Target, a tyrosine-protein phosphatase from Sporichthya: MTLLPPELFNYRDLGGHPVPGGRLRTGLLFRSNAVVGLPHDIAARLGLRTALDLREPGEKSAEPPTAGSAQVHEVELIAADPAAPHNLRPFTFWLAENRGHLLADAVRVLAREPLPTVMFCSSGKDRTGVLSALVQSALGVAEDAVLEDYARTEKLMPSDYLALALERSRRAGLPADQSLDDFGSPPDLLAAVLAGIRERHGDVAQYLVDHGFAPTDLDRLREHLVES

Starting nanobody binder, numbered sequentially along the chain: QVQLVESGGGVVQAGGSLRLSCAASGSISDEAIMAWYRQAPGNVRRLVAAINSDGTPINYEDSVRGRFTISRDNAENTVSLQMNSLKPEDTAIYYCNVESLGRRPGSIIKSWGQGTQVTVSS

Modelled complex:
């Protein structure tokens, strides 16, 4: 077991869940908050082959990724779109409803690039949380487990951080209608997003296919990540 | 873009004092948190102290509480760390950090200085 630096508070394995035909392997696919600012030897000990950076340009230029010798792939889920909502609930729906092609591009990186892989955004909560849920769902992880993993982020953040973040947001002039819920990871929100995907596309695998993900890439993901 | 420049590091005898200073060039947001981190040989970088935009300290590492004092001057965009009663265990590279909110909840942008060496001899 690799000893994690404390600044990687949201770094965790997405594997270990039962799926049709077996179980997701551990040690191969990780999610995290931004993997940045690490000394070279610490970053190298993560043992990563691929890092998938979902952040916007301003976030990346301020804090370049430090993933050791991993190859960094960038899939900017927001892509500087001024229409991206500020509040958590509309933003989470907006990702699923308006960024399906970019989400499919991100899953394609996971299917085609060497493992182990980490995927991350800033806090690892929203962009990473949606992408993680889509990957797990497409591989057949039970929805209760998908929702539980999504909800873990809020519990991993220090409790005083959430209240402080809200106060700082108000000082920055961000929307006055924000509340502590905007800084959480509520499972009901993700459940509603997934329900919408099922209504429009049938299931998450078909949602990805409808957005340009090849069915052979799904087979590739299963081959790499599922053990019998 | 924020560039951070640390100063004040050096070699000092145990029991002595040093004052670290960090100047931020460029614009920092009104809500930004400033902090000092340190990295001892063979260890990960760890928080020493952080200070809110209103000048209220947020956190101190337990081992420095009562000995170190963080302060900031928003007019000069500087953060300082007064280090008293220094011990050999305080030997580390000290890094200045500025943390700003991104455009969405949970989006955080951090900027780092190059670090300044502090060596406490027994």
């Amino acid at each position: 077991m690799t000893l994690l630096p404390p600044e990687l508070f949201n770094y965790r394995d997405l594997g270990g869940h039962p799926v049709p035909g077996g179980r997701l392997r551990t040690g191969l696919l990780f999610r995290s908050n931004a993997v940045v600012g690490l000394p070279h030897d610490i970053a190298a000990r993560l043992g990563l082959r691929t890092a998938l950076d979902l952040r916007e340009p301003g976030e990346k230029s301020a804090e370049p990724p430090t993933a050791g010798s991993a190859q960094v792939h960038e899939v900017e889920l927001i892509a500087a779109d001024p229409a991206a909502p500020h509040n958590l609930r509309p933003f989470t729906f907006w990702l699923a409803e308006n960024r399906g092609h970019l989400l499919a591009d991100a899953v394609r990186v996971l299917a085609r690039e060497p493992l182990p892989t980490v995927m991350f955004c800033s806090s690892g909560k929203d962009r990473t949380g949606v992408l993680s849920a889509l990957v797990q769902s497409a591989l057949g992880v039970a929805e209760d487990a998908v929702l539980e993993d999504y909800a873990r982020t809020e519990k991993l953040m220090p409790s005083d951080y959430l209240a402080l973040a809200l106060e700082r947001s108000r000082r920055a002039g961000l929307p006055a209608d924000q509340s502590l819920d905007d800084f959480g990871s509520p499972p009901d929100l993700l459940a509603a997003v997934l329900a919408g995907i099922r209504e429009r596309h049938g299931d998450v695998a078909q949602y990805l296919v409808d957005h340009g993900f090849a069915p052979t890439d799904l087979d590739r993901l299963r081959e790499h990540l599922v053990e019998s | 873009q924020v560039q951070l420049v640390e100063s004040g590091g050096g070699v000092v005898q145990a029991g002595g004092s040093l004052r670290l200073s960090c100047a931020a060039s460029g614009s920092i947001s009104d809500e930004a948190i400033m902090a000092w981190y340190r990295q001892a040989p063979g260890n990960v970088r760890r928080l020493v102290a952080a200070i809110n935009s209103d000048g209220t300290p947020i956190n101190y590492e337990d081992s420095v509480r009562g000995r170190f004092t963080i302060s900031r001057d928003n007019a000069e965009n500087t953060v300082s760390l007064q280090m008293n009663s220094l011990k050999p265990e305080d030997t580390a590279i000290y890094y200045c950090n500025v943390e700003s909110l991104g455009r969405r909840p949970g989006s955080i942008i951090k900027s780092w200085g190059q670090g300044t060496q502090v060596t406490v001899s027994s």

All structures and effects on binding described here are computed, and none has been tested by experiment.

## Mutant 1: S100T

Ser100, in the binder's CDR3 loop, only grazes the target's Arg168. What is the verdict on S100T?

Prediction: Detrimental. The mutant cannot be placed reliably on the target. So slight a contact explains little, though threonine's extra methyl group may disturb the loop. The starting design remains the parent, on which the next change is made.

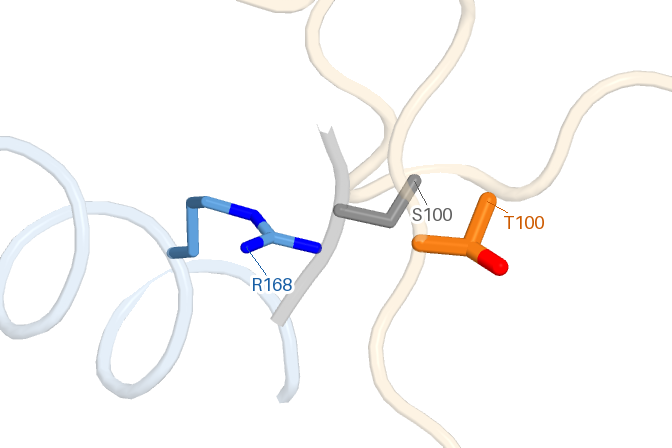
S100T beside target Arg168, with the old side chain in gray, the new one in orange and the target in blue. Throughout, dashed lines are the polar contacts of just the one model drawn; only those that persist from model to model count as bonds in the text.

## Mutant 2: L101R

Leu101 in CDR3 rests against the target's Arg168 and Ser169. Is L101R the better binder?

Prediction: No, it is predicted to be worse, and no dependable binding arrangement emerges. A positive charge probably makes a poor replacement for a hydrophobic side chain beside Arg168.

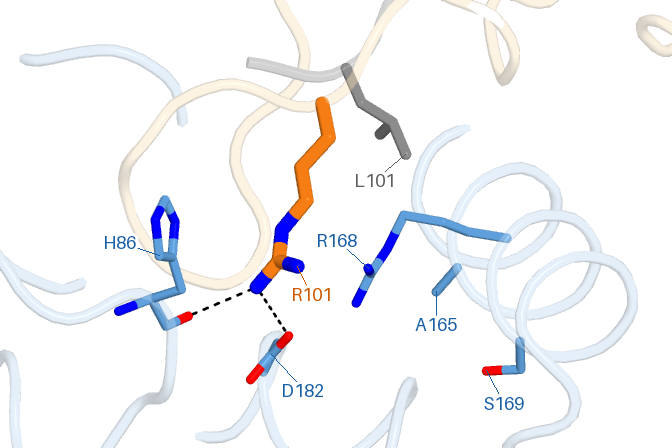
L101R with target His86, Ala165, Arg168, Ser169 and Asp182.

## Mutant 3: I33L+E99V

Ile33 in CDR1 lies against target Arg168, while Glu99 in CDR3 holds that arginine through a salt bridge and a backbone hydrogen bond. Would I33L+E99V raise or lower binding relative to the parent?

Prediction: Raise it, most likely. The binder shifts, bringing Leu33 against target Asp160 and Leu164, and Val99 against Leu164. Binder Leu101 now reaches target Tyr161, and binder Ser53 bonds to target Glu167, although some contacts elsewhere are lost. Hydrophobic packing around Leu164 may outweigh the missing salt bridge, but neither change can be credited alone. This mutant becomes the parent.

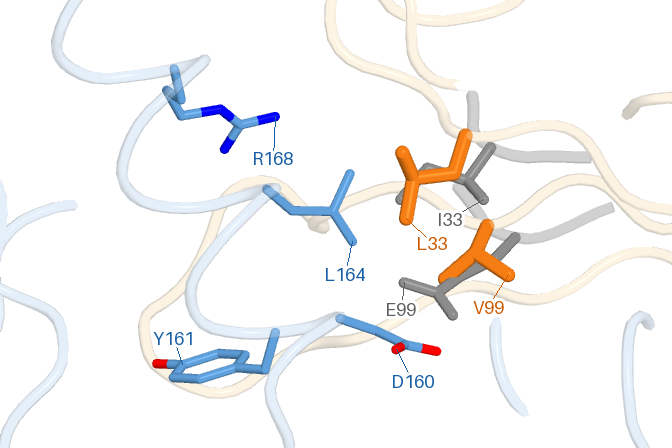
I33L+E99V with target Asp160, Tyr161, Leu164 and Arg168.

## Mutant 4: G102N+R103P

In CDR3, the backbone of Gly102 hydrogen-bonds to target Arg168, and Arg103 leans on target His86. Would binding suffer with G102N+R103P?

Prediction: Yes, it is expected to suffer badly, and no convincing complex forms. Removing a flexible glycine and adding a rigid proline may distort the loop, though either change could be responsible.

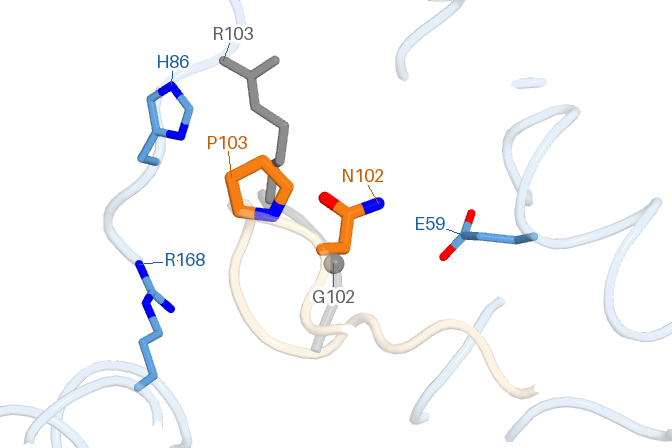
G102N+R103P with target Glu59, His86 and Arg168.

## Mutant 5: L101F+I108G

Binder Leu101 sits among target Tyr161, Leu164, Arg168 and Phe183. Ile108, also in CDR3, touches target Ser123 and Tyr161, and its backbone bonds to Ser122. What is the verdict on L101F+I108G?

Prediction: Strongly detrimental, with no trustworthy placement on the target. Glycine removes the side chain that met Tyr161 and may loosen the loop, but its effect cannot be separated from that of the phenylalanine.

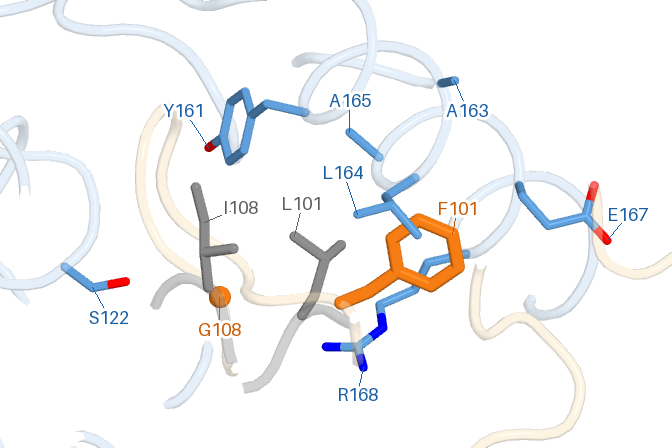
L101F+I108G laid onto the parent's pose, with target residues including Ser122, Tyr161, Leu164 and Arg168.

## Mutant 6: E31G

Glu31 in CDR1 contacts target Glu167 and forms a salt bridge with Arg168. Does E31G make a better binder?

Prediction: No, the two are predicted to be comparable. Gly31 merely brushes target Leu164, Glu167 and Arg171. The salt bridge seems to add little, perhaps because nearby Glu167 offsets the attraction. The parent keeps Glu31.

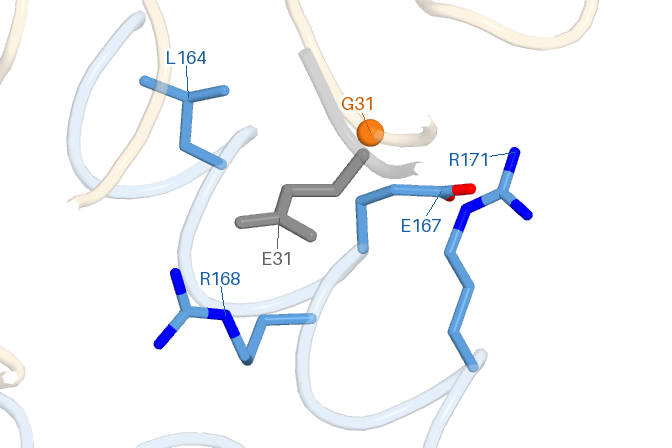
E31G with target Leu164, Glu167, Arg168 and Arg171.

## Mutant 7: L101A

Binder Leu101 occupies the patch formed by target Tyr161, Leu164, Arg168 and Phe183. Would L101A strengthen or weaken binding?

Prediction: Weaken it, most likely. Ala101 still meets Leu164 and Arg168 but falls short of both aromatic rings, and binder Val99 loses touch with Leu164. This patch appears to need a hydrophobic side chain with more reach.

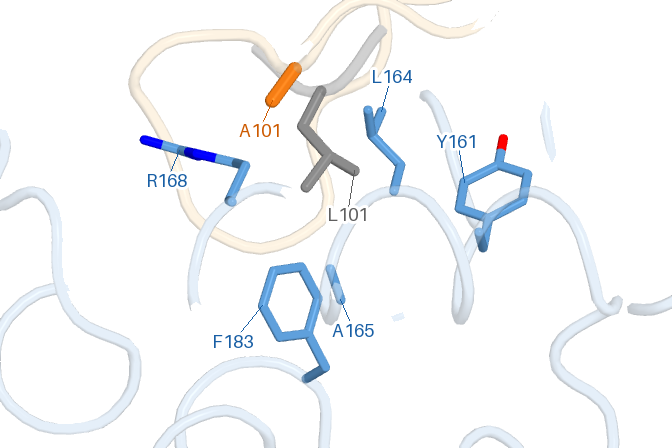
L101A with target Tyr161, Leu164, Ala165, Arg168 and Phe183.

## Mutant 8: R104Y

Arg104 in CDR3 lies against target Ile78, Ala84 and Phe91 and hydrogen-bonds to the backbone of Asp81. Would R104Y harm binding?

Prediction: No, binding is expected to improve. Tyr104 contacts Ile78 and Phe91 and gives up the hydrogen bond. These nonpolar neighbors probably suit an aromatic ring better than a charged group, which is costly to shield from water. This mutant becomes the parent.

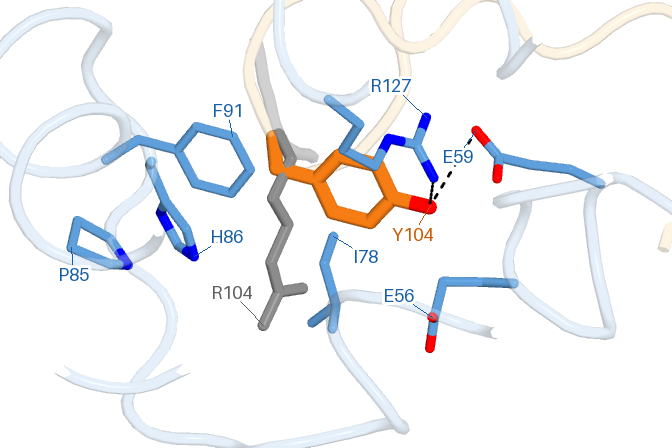
R104Y with target residues including Ile78, Pro85, His86 and Phe91.

## Mutant 9: L101Q+S107N

In CDR3, Leu101 touches target Tyr161, Leu164, Arg168 and Phe183, while Ser107 hydrogen-bonds to target Glu59. What is the verdict on L101Q+S107N?

Prediction: Detrimental. Asn107 preserves the bond to Glu59, but Gln101 retains only Phe183. A polar amide on a largely hydrophobic patch is a plausible cause, although S107N may also contribute.

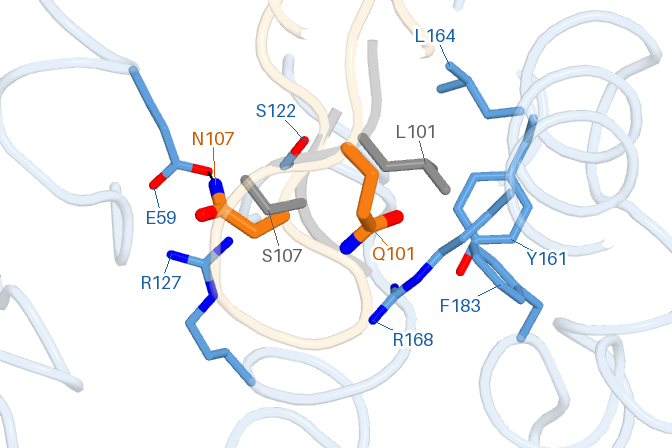
L101Q+S107N with target residues including Glu59, Tyr161, Leu164 and Phe183.

## Mutant 10: L101W+P105I

Binder Leu101 covers the patch around target Tyr161 and Phe183, and Pro105 in CDR3 nestles against target His86, Asn87, Leu88 and Phe91. Is L101W+P105I the better binder?

Prediction: No, computed binding is about the same. Trp101 keeps leucine's partners, adds target Ala165 and bonds to the backbone of Leu164, while Ile105 loses His86. The patch evidently has room for a large ring, though a gain at one position could mask a loss at the other. Neither change is kept.

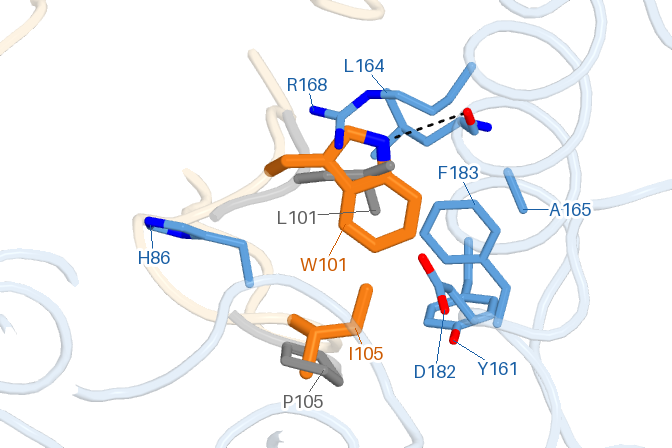
L101W+P105I with target residues including His86, Tyr161, Leu164, Ala165 and Phe183.

## Mutant 11: S100P

Binder Ser100 now makes only glancing contact with target Leu164. Would S100P raise or lower binding?

Prediction: Lower it sharply, most likely, and the binder's position becomes uncertain. With so little contact to lose, the cause may be loop shape: proline, like threonine earlier, restricts the backbone more than serine does.

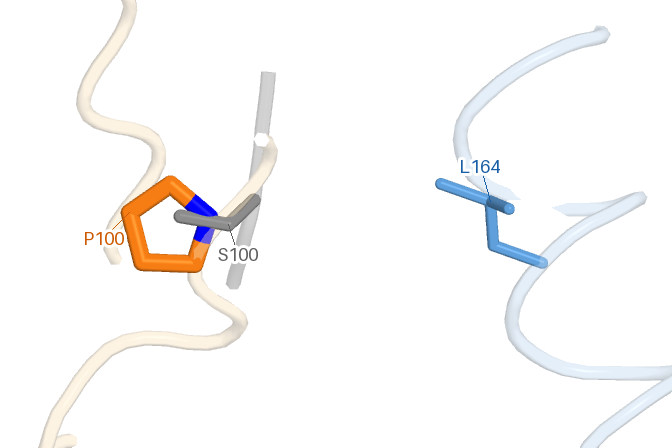
S100P beside target Leu164.

## Mutant 12: R103S

Arg103 in CDR3 rests on target His86. Would binding suffer with R103S?

Prediction: No, it should hold steady. Ser103 hydrogen-bonds to His86 through its backbone, which suggests that the long, charged side chain is dispensable. The parent keeps Arg103.

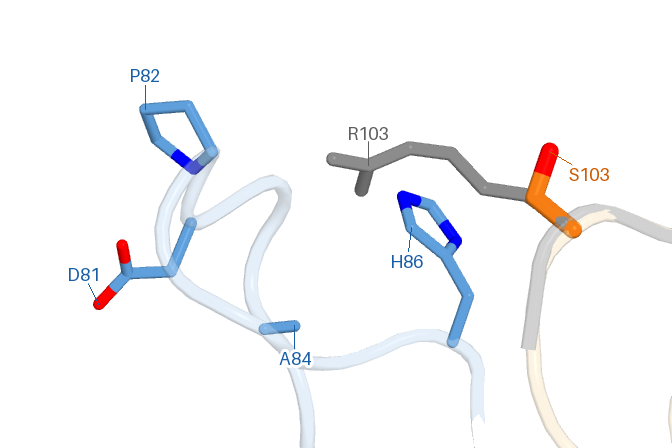
R103S with target Asp81, Pro82, Ala84 and His86.

## Mutant 13: G106L

Gly106 in CDR3 uses its backbone to hydrogen-bond with target Ser123 and Asp126. What is the verdict on G106L?

Prediction: Severely detrimental. The bonds disappear, and Leu106 only skims target Ser123, Lys125, Asp126 and Asp182. Farther away, binder Leu101 loses target Tyr161 and binder Glu31 loses its salt bridge. Glycine probably allows a close approach that a bulky side chain blocks.

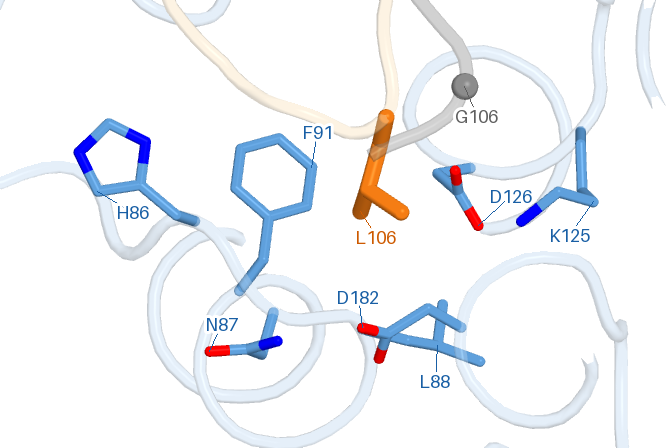
G106L with target residues including Lys125, Asp126 and Asp182.

## Mutant 14: L33F+S107N

Binder Leu33 sits on a target helix at Asp160, Ala163 and Leu164, and binder Ser107 bonds to target Glu59. Does L33F+S107N bind better than the parent?

Prediction: No, it is predicted to be worse. Phe33 keeps Ala163 and Leu164 but loses Asp160, while Asn107 still bonds to Glu59. The ring may fit the helix less well, but S107N has now appeared in two poorer mutants and could share the blame.

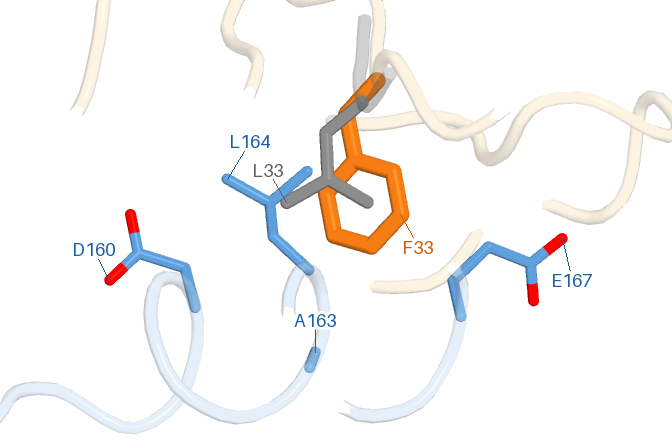
L33F with target Asp160, Ala163, Leu164 and Glu167.

## Mutant 15: V99Q

Val99 in CDR3 makes a hydrophobic contact with target Leu164. Would V99Q raise or lower binding?

Prediction: Raise it, most likely. Gln99 trades that contact for a hydrogen bond to target Asp160, and binder Pro105 gains contact with target Asp126. The likely advantage is that glutamine's neutral amide can donate a hydrogen bond to aspartate, which neither valine nor the original charged glutamate can do. This mutant becomes the parent.

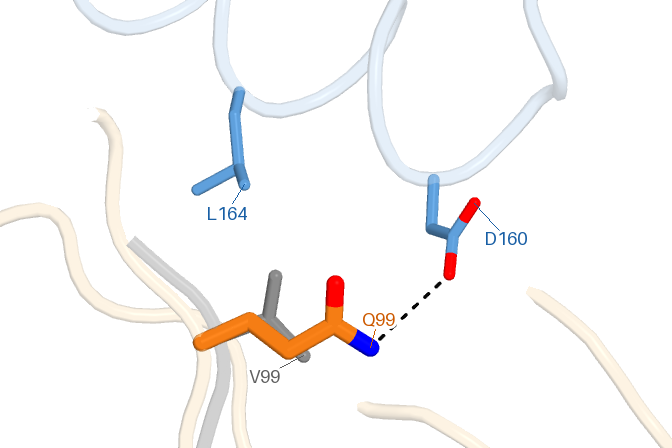
V99Q with target Asp160 and Leu164.

## Mutant 16: L33F+Y104R

Binder Leu33 now touches target Leu164, and binder Tyr104 lies against target Ile78, Ala84 and Phe91. Would L33F+Y104R hurt binding?

Prediction: Yes, modelled binding suffers. Phe33 meets target Ala163, Leu164 and Glu167. Arg104 keeps tyrosine's partners, adds target His86 and bonds to the backbones of Asp81 and Ala84. These added contacts do not explain the decline, but it agrees with the earlier preference for tyrosine at 104, and Phe33 may add a cost.

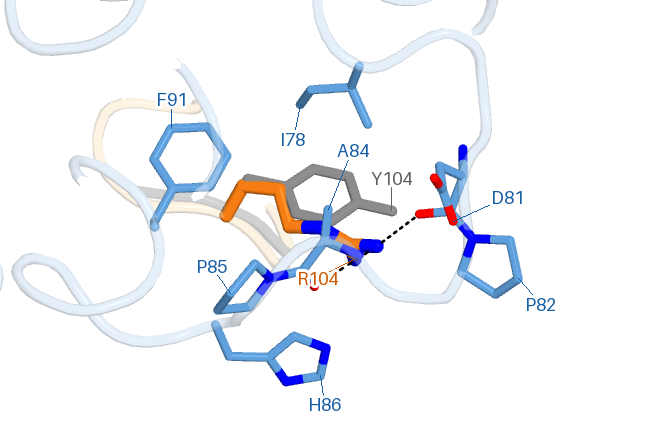
Y104R with target residues including Ile78, Asp81, Ala84, His86 and Phe91.

## Mutant 17: Y104M+P105V

Binder Tyr104 contacts target Ile78, Ala84 and Phe91, while neighboring Pro105 fits against target His86, Asn87, Leu88, Phe91 and Asp126. What is the verdict on Y104M+P105V?

Prediction: Highly detrimental. Met104 retains only Ile78. Val105 touches Asn87 and Leu88 and forms a backbone bond with His86, but neither new residue reaches Phe91. Losing both rings may cost packing and loop rigidity, in shares that cannot be separated. The parent stands.

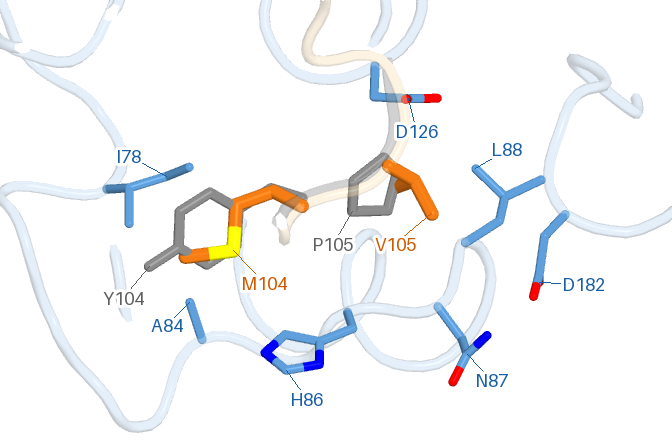
Y104M+P105V with target residues including Ile78, His86, Asn87 and Leu88.

## What this target wants from a binder

The best design is mutant 15, which carries I33L+E99Q+R104Y relative to the start. It is predicted to bind far better than the starting nanobody, and its interface is modelled with confidence.

Final sequence: QVQLVESGGGVVQAGGSLRLSCAASGSISDEALMAWYRQAPGNVRRLVAAINSDGTPINYEDSVRGRFTISRDNAENTVSLQMNSLKPEDTAIYYCNVQSLGRYPGSIIKSWGQGTQVTVSS

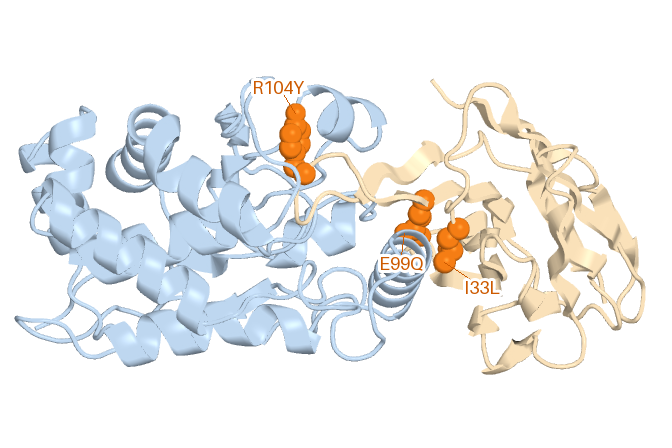
The final complex, with the target in pale blue, the binder in pale orange and the side chains that differ from the start as orange spheres.

The predictions favor an interface carried mainly by CDR3. Binder position 104 prefers tyrosine to arginine against target Ile78 and Phe91. Position 101 calls for a sizeable hydrophobic side chain, such as leucine, that reaches target Tyr161 and Phe183. Position 99 does best with glutamine bonding to target Asp160, and glycine at 106 lets the backbone meet target Ser123 and Asp126.

Evidence from paired changes, which is less direct, supports keeping the binder's Leu33 on target Leu164, Pro105 on target Leu88 and Phe91, Ser107 on target Glu59, and Ile108 on target Tyr161. The charged side chains at binder positions 31 and 103 each appear dispensable.

The predictions argue against a small, polar or positively charged residue at 101, bulk at 106, and threonine or proline at 100. They also disfavor the pairs G102N+R103P, L101F+I108G and Y104M+P105V, and both pairs containing L33F. Overall, they reward side chains matched to their neighbors, on a CDR3 loop that keeps its shape.